# Designing a minibinder against a GYD domain-containing protein

The surface this binder covers is mostly helical: a patch of leucine, isoleucine and alanine, bordered by charged side chains and short loops. It belongs to a GYD domain-containing protein from a Chloroflexota bacterium.

Target sequence: MARYLAQVSYTSEAMARLVNNPQDRGTSFRELIERLGGHVETFDFCFGEYHIATILEFPNDETMEAISMAVYASGAFKDMKITVLITMEGALRAMRRAQASGYEPPGT

The minibinder has 75 residues and meets this surface with two helices.

Starting design: SSEEEREALMDALAGLFKLYFQLLDMKDDAVQEVREEGGDSEEAKERIEEIKEYYKEKKDRVIEKAEKVLEKLEQ

Every structure and outcome here comes from computation, with nothing measured in a lab. Each mutant is made from, and compared with, the best design so far, which we call the working design. Substitutions always refer to the binder.

## F17R, L24E, D60E and I63W

Should we worry that these substitutions might wreck binding?

Result: Yes, binding is predicted to worsen greatly, and we keep the starting design.

There, binder Phe17 nestles among target Leu32, Leu36, Ile67 and Ala70, while binder Leu24 lies against target Arg25 and Ser28. Binder Asp60 and Ile63 both engage target Arg35. The mutant cannot be placed reliably, so its contacts are unknown. Burying arginine's charge in a greasy patch is a plausible cause, though the other changes may contribute.

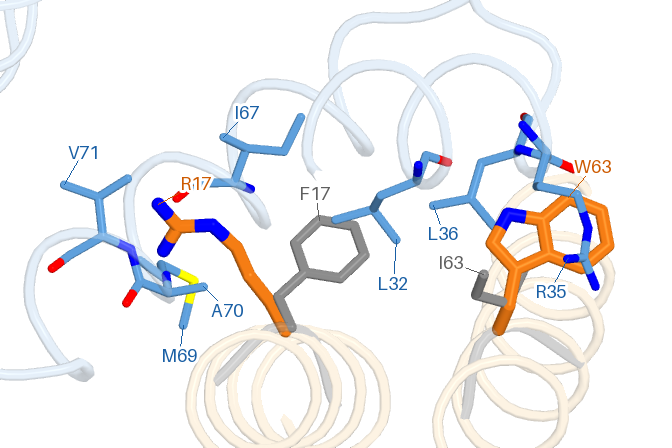
F17R and I63W laid onto the earlier pose near target Leu32, Arg35, Leu36 and Ile67, with old side chains gray, new ones orange and target residues blue. Each close-up shows one of several predicted models, with close polar atoms joined by dashes; some don't hold up in repeat predictions, and the text doesn't count them.

## K27D, R35Q, K59R and E64D

Is this version a better binder than the working design?

Result: Yes, it is predicted to be the better binder, and all four substitutions carry forward.

Binder Asp64 forms a salt bridge with target Arg35, where glutamate had no lasting partner. Binder Arg59 gives up the bridge that lysine made to target Glu31, and binder positions 27 and 35 make no stable contact before or after. Binder Leu13 and Ala14 also settle onto target Ala70. The new bridge may help, but we cannot credit it alone.

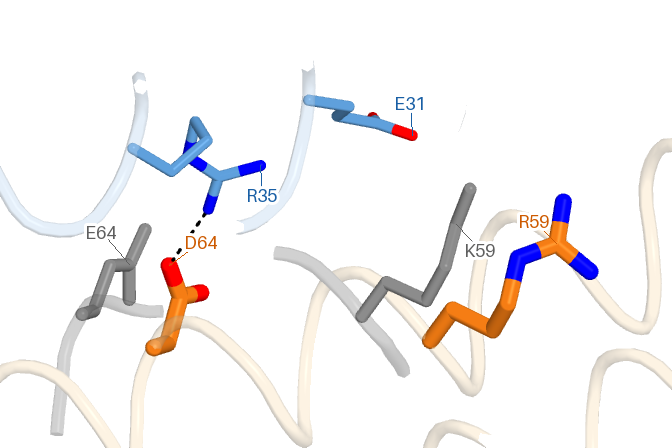
K59R and E64D with target Glu31 and Arg35.

## D29E, L70I, L73K and E74G

Suppose we can afford only mutants that improve binding. Does this one qualify?

Result: It doesn't; predicted binding falls sharply, and we set it aside.

Binder position 29 loses its salt bridge to target Arg17, although the charge is unchanged. Binder residue 70 moves from target Ile67 to Leu36, Lys73 loses leucine's faint touch on target Ala66, and Gly74 offers nothing in place of a hydrogen bond to target Thr63. Glycine also favors fraying, so both ends of the interface may loosen.

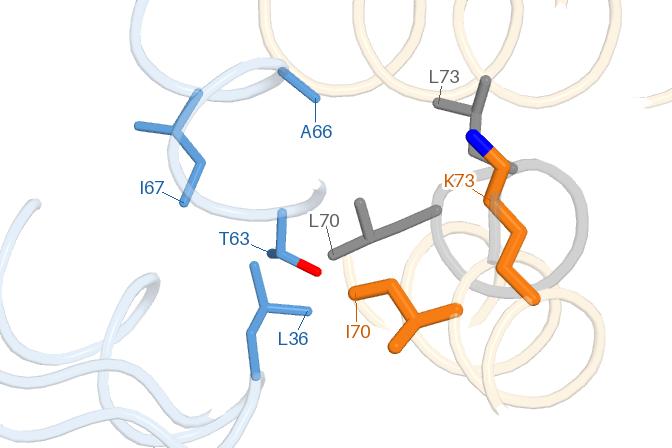
L70I and L73K with target Leu36, Thr63, Ala66 and Ile67.

## L13F and D28N

Does this pair sacrifice binding strength?

Result: Yes, a great deal of predicted strength is lost, so neither substitution stays.

Binder Leu13 rests on target Ala70; phenylalanine also reaches target Leu36, Ala66 and Ile67, but binder Phe17 loses its hold on that leucine. Binder Asn28 trades aspartate's salt bridge with target Arg25 for hydrogen bonds to target Asn21 and Gln23. Crowding between the rings, or the missing charge, may outweigh the added contacts.

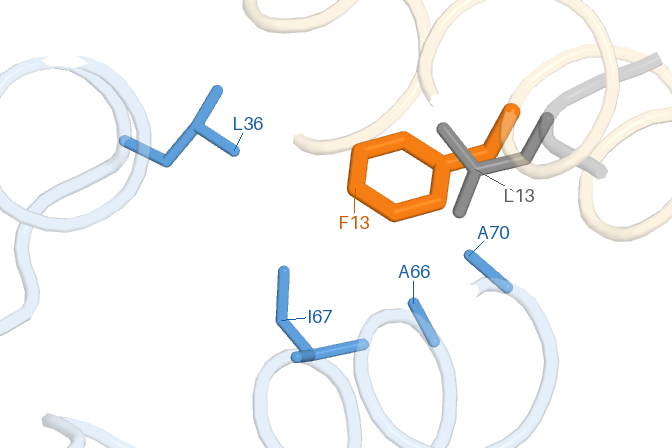
L13F with target Leu36, Ala66, Ile67 and Ala70.

## Y20F, F21W, I63M and E67R

True or false: these substitutions boost affinity for the target.

Result: False; computed affinity goes down, and the working design stands.

Without its hydroxyl, binder residue 20 loses a hydrogen bond to the backbone of target Ser28. Binder Trp21 keeps target Ala76 and Phe77, adding Leu32 and a hydrogen bond to Ser74. Binder Met63 lets go of target Glu31, while binder Arg67 brings positive charge near target Arg35. Repulsion or tryptophan's bulk could be responsible, but the contacts single out neither.

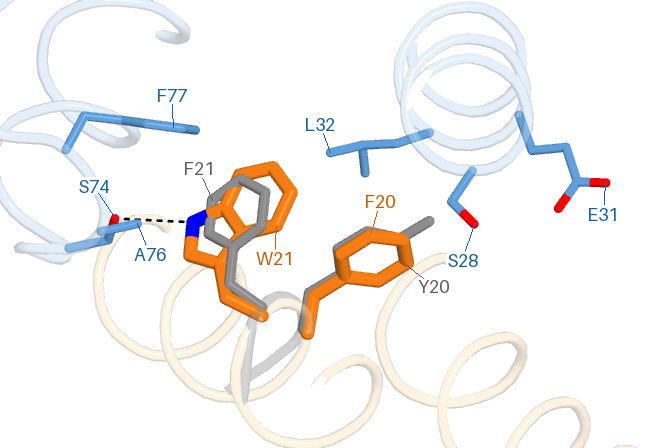
F21W and Y20F with target Ser28, Leu32, Ser74, Ala76 and Phe77.

## M10I and A14L

Would these two substitutions make the binder better?

Result: Probably not; it looks worse in the prediction, and we drop both.

Binder Met10 spans target Ala66, Met69 and Ala70, whereas isoleucine meets only Glu62. Binder Leu14 exchanges target Ala73 for Met69, and binder Phe17 slips off target Ala70 and Val71. Alanine lets helices approach closely, so leucine may wedge them apart, though losing methionine could matter as much.

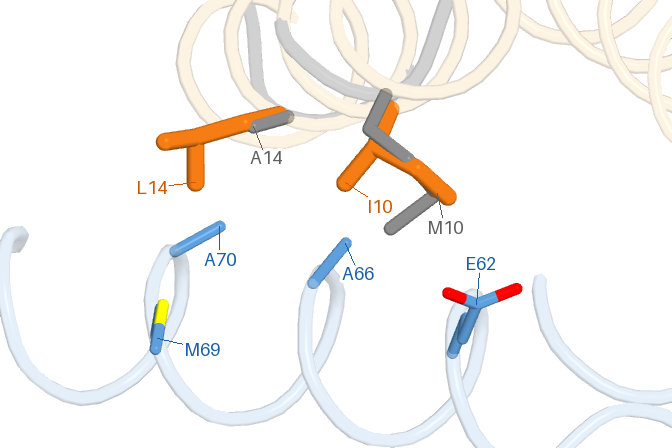
A14L and M10I with target Glu62, Ala66, Met69 and Ala70, the old binder laid onto the new pose.

## F21L and K56R

Is there reason to fear for binding with this pair?

Result: Yes, binding is expected to be far weaker, and the pair is discarded.

Binder Phe21 presses against target Ala76 and Phe77, but leucine only grazes Ser74 and Phe77. Binder Arg56 preserves lysine's salt bridge to target Glu31. Further along, binder Leu13 and Ala14 lose target Ala70 and Ala73, respectively. Since the bridge survives, the missing aromatic ring is the likelier explanation.

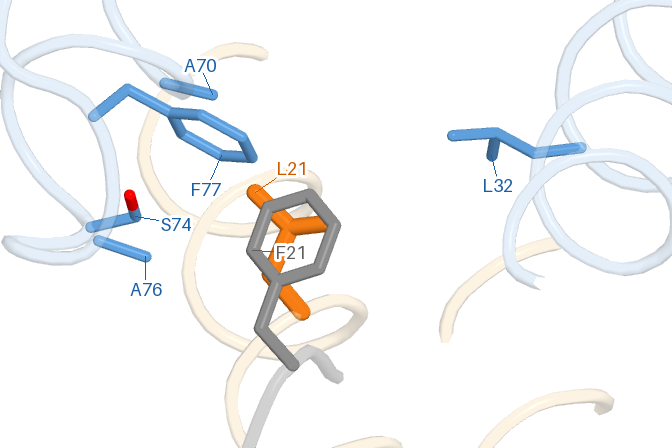
F21L with target Leu32, Ser74, Ala76 and Phe77.

## A66L and E74L

If a colleague asks whether this version beats the working design, what do we say?

Result: Yes, it is modelled as the better binder and becomes the working design.

Binder Leu74 replaces glutamate's hydrogen bond to target Thr63 with packing against Glu62 and Thr63. Binder Leu66 only brushes the target, much as alanine does. Elsewhere, binder Phe21 gains target Val71, and binder Asp28 and Gln32 gain hydrogen bonds to target Asn21 and Asn20. Removing an acid near target Glu62 may help, although neither substitution is tested alone.

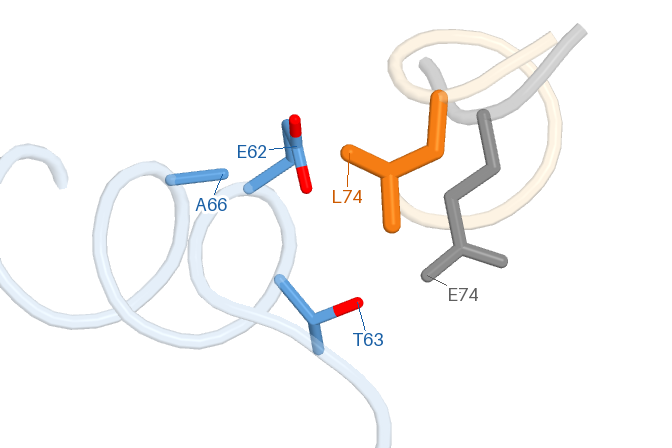
E74L with target Glu62, Thr63 and Ala66.

## L13N, F17Y, L24M and D60L

If only stronger binders earn a place in the budget, does this mutant get one?

Result: It doesn't; computed binding goes down, so we pass it over.

Binder Asn13 still meets target Ala70, and binder Met24 keeps target Arg25 and Ser28. Binder Tyr17, however, loses target Ile67, and binder Leu60 lies against target Glu31 without aspartate's bridge to Arg35. Polar groups are costly to bury without partners, which may compound the lost bridge.

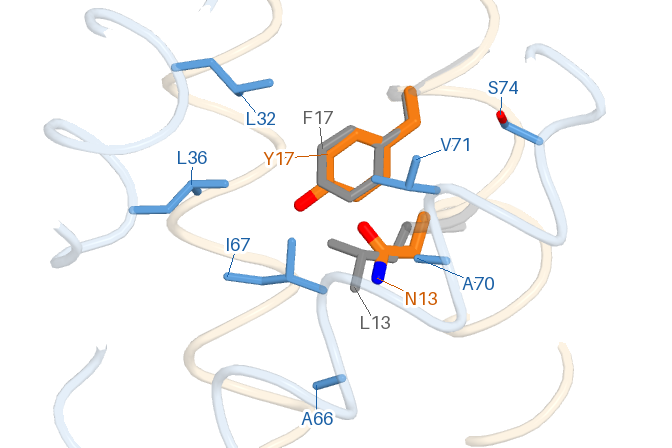
F17Y and L13N with target Leu32, Leu36, Ile67, Ala70 and Val71.

## A14S, L19E, Q32F and E57K

Do these substitutions cost us binding strength?

Result: No, predicted strength is about the same, but without a gain the working design stays.

Binder Ser14 retains alanine's packing and adds hydrogen bonds to the backbone of target Ala70, Ala73 and Ser74. Binder Phe32 stays on target Asn21 but loses glutamine's hydrogen bond to Asn20. Binder positions 19 and 57 find no lasting partner either way. The effects may be small, or they may cancel.

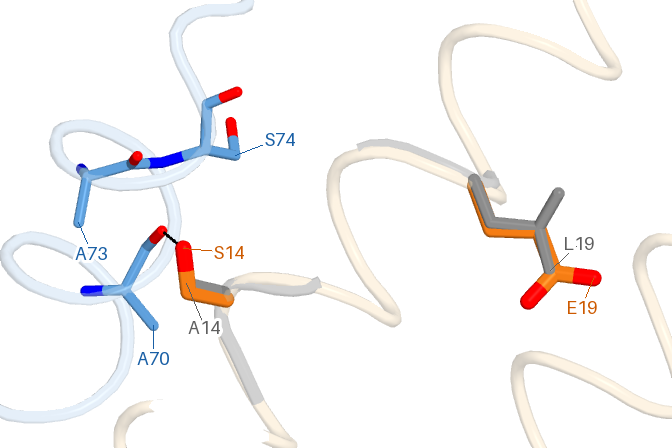
A14S and L19E, with target Ala70, Ala73 and Ser74.

## M10I and L70I

True or false: these two isoleucines raise affinity.

Result: False; modelled affinity drops, and neither is kept.

Binder Ile10 merely skims target Met69 and Ala70, where methionine lies against both and Ala66. Binder Ile70 keeps leucine's partners, target Leu36 and Ile67. That points toward position 10, where a short, branched side chain seems unable to match methionine's flexible reach.

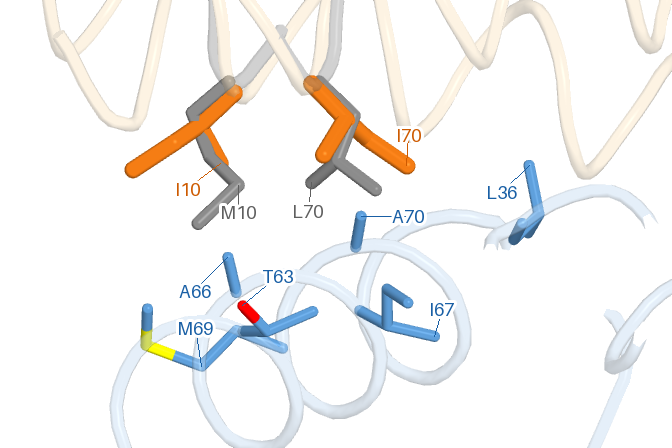
L70I and M10I with target Leu36, Ala66, Ile67, Met69 and Ala70.

## A14S and L66M

Would this pair improve the binder?

Result: Probably not; predicted binding looks unchanged, and we carry neither forward.

Binder Ser14 again adds hydrogen bonds to the target backbone. Binder Met66 firms up a glancing contact with target Leu32, while binder Leu24 loses target Ser28. Serine appears small enough to fit, but its new bonds may only repay the cost of shedding water.

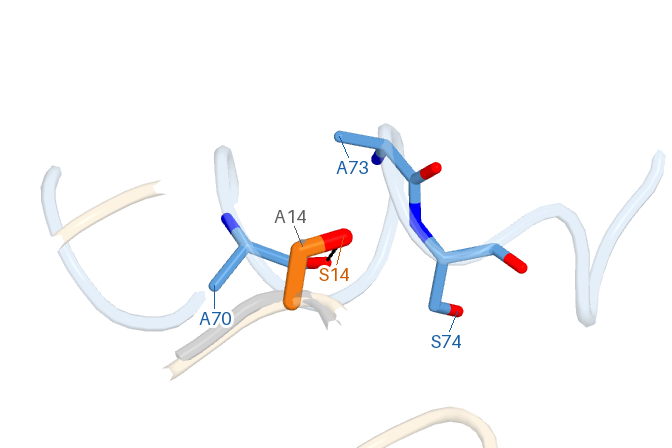
A14S with target Ala70, Ala73 and Ser74.

## Q32H, D60Y, L70M and L74V

Should we be uneasy about what this set does to binding?

Result: Yes, binding is predicted to weaken, and the working design holds.

Binder Tyr60 hydrogen-bonds to target Glu31 but forfeits the bridge to Arg35, and binder Lys56 loses its own bridge to that glutamate. Binder His32 bonds to target Asn21 instead of Asn20. Binder Met70 leaves target Leu36 for Thr63 and Ala66, while binder Val74 keeps leucine's partners. Both mutants that remove the charge at position 60 fare worse, suggesting that it matters.

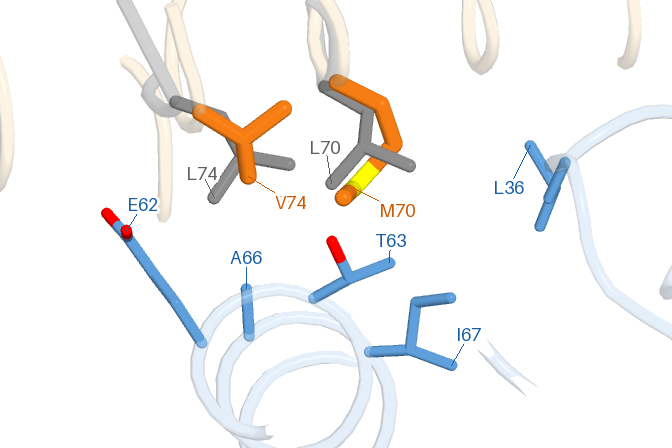
L70M and L74V with target Leu36, Glu62, Thr63 and Ile67.

## M10L, K18V, D29T and Q32F

Set beside the working design, is this the better binder?

Result: No, it is predicted to be a much poorer one, and we leave it behind.

The binder shifts on the target. Its Leu10 loses methionine's packing and scarcely reaches target Glu62, and its residue 18 moves from target Ser74 to Ala70. Binder Thr29 reduces the salt bridge with target Arg17 to a hydrogen bond, while binder Phe32 leans on target Arg17 and Asn20. Q32F appeared earlier without net harm, so suspicion falls on the others or on the combination.

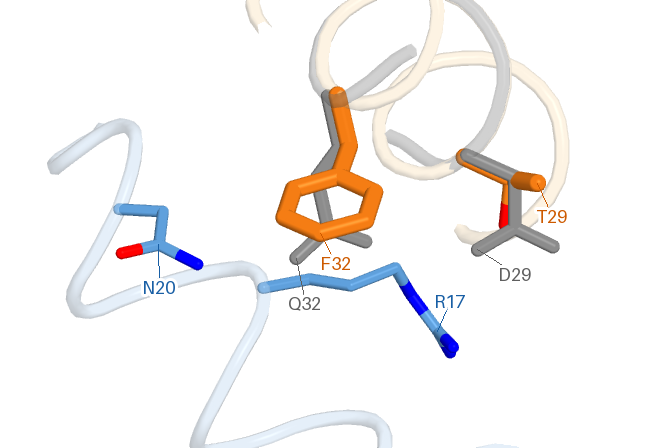
Q32F and D29T with target Arg17 and Asn20, the old binder laid onto the new pose.

## K18R and Y20D

We are paying only for improvements. Does this pair qualify?

Result: It doesn't; computed binding is flat, so nothing changes.

Binder Arg18 rests on target Ser74 as lysine does. Binder Asp20 loses tyrosine's hydrogen bond to target Ser28 and most of its contact with Leu32. Binder Arg59 takes over from Lys56 in pairing with target Glu31. Tyrosine at position 20 thus seems less important than its contacts suggest.

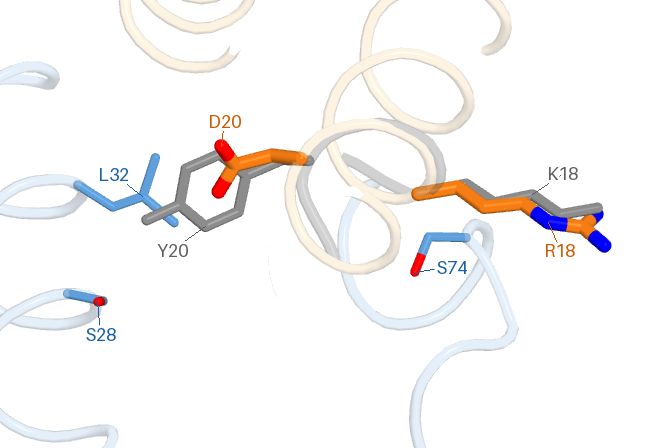
K18R and Y20D with target Ser28, Leu32 and Ser74.

## K18R and E67I

Is any binding strength given up here?

Result: No, predicted strength is preserved, though with no advantage we adopt neither substitution.

Binder Arg18 again keeps target Ser74. Binder Ile67 loses glutamate's salt bridge with target Arg35 and makes only light contact there. Binder Asp60 and Asp64 still pair with that arginine, which may make another acid dispensable.

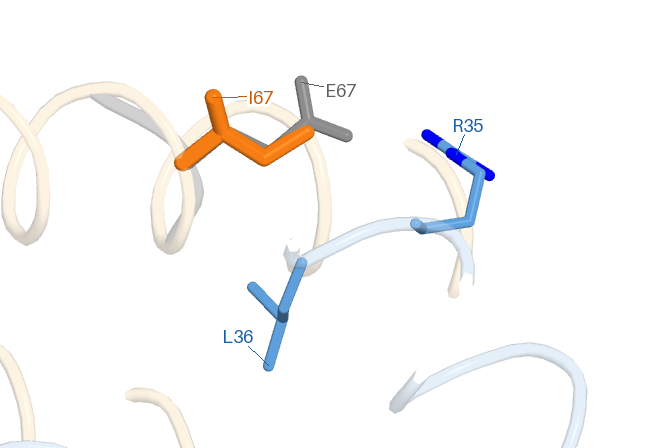
E67I with target Arg35 and Leu36.

## The final design and what this target wants

The best design overall is the A66L and E74L mutant, which also inherits K27D, R35Q, K59R and E64D. It is predicted to bind far better than the start, with a confidently modelled interface.

Final design: SSEEEREALMDALAGLFKLYFQLLDMDDDAVQEVQEEGGDSEEAKERIEEIKEYYKEKRDRVIDKLEKVLEKLLQ

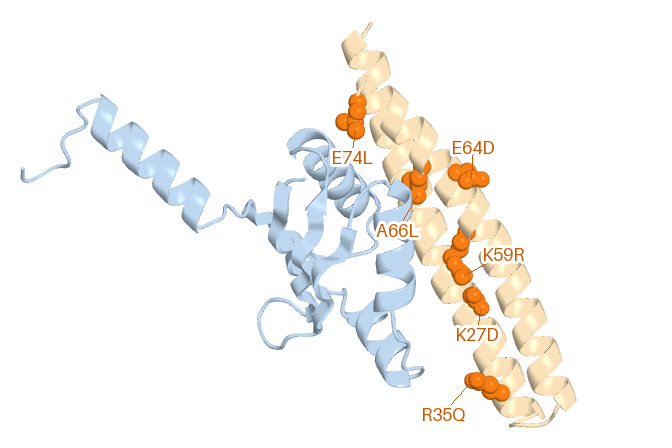
The final complex, with the target pale blue, the binder pale orange and side chains that differ from the start as orange spheres.

Because substitutions always come in groups here, the lessons for single positions are inferences. At the center, the predictions favor a nonpolar face on the binder's first helix: Phe17 against target Leu32, Leu36 and Ile67, and Phe21 against target Val71, Ala76 and Phe77. Around target Ala70, they favor flexible Met10, moderately sized Leu13, and a small alanine or serine at binder position 14. On the second helix, binder Leu70 and Leu74 extend the packing toward target Thr63.

At the rim, the predictions favor acids facing arginines: binder Asp25, Asp28 and Asp29 for target Arg17 and Arg25, and binder Asp60 and Asp64 for target Arg35. The binder appears to tolerate arginine at 18, aspartate at 20 and isoleucine at 67. The changes to avoid are those seen in mutants with weaker predicted binding: charged or polar groups at 13 and 17, extra bulk at 13 or 14, replacement of Met10 or Phe21, and loss of the aspartates at 28, 29 or 60.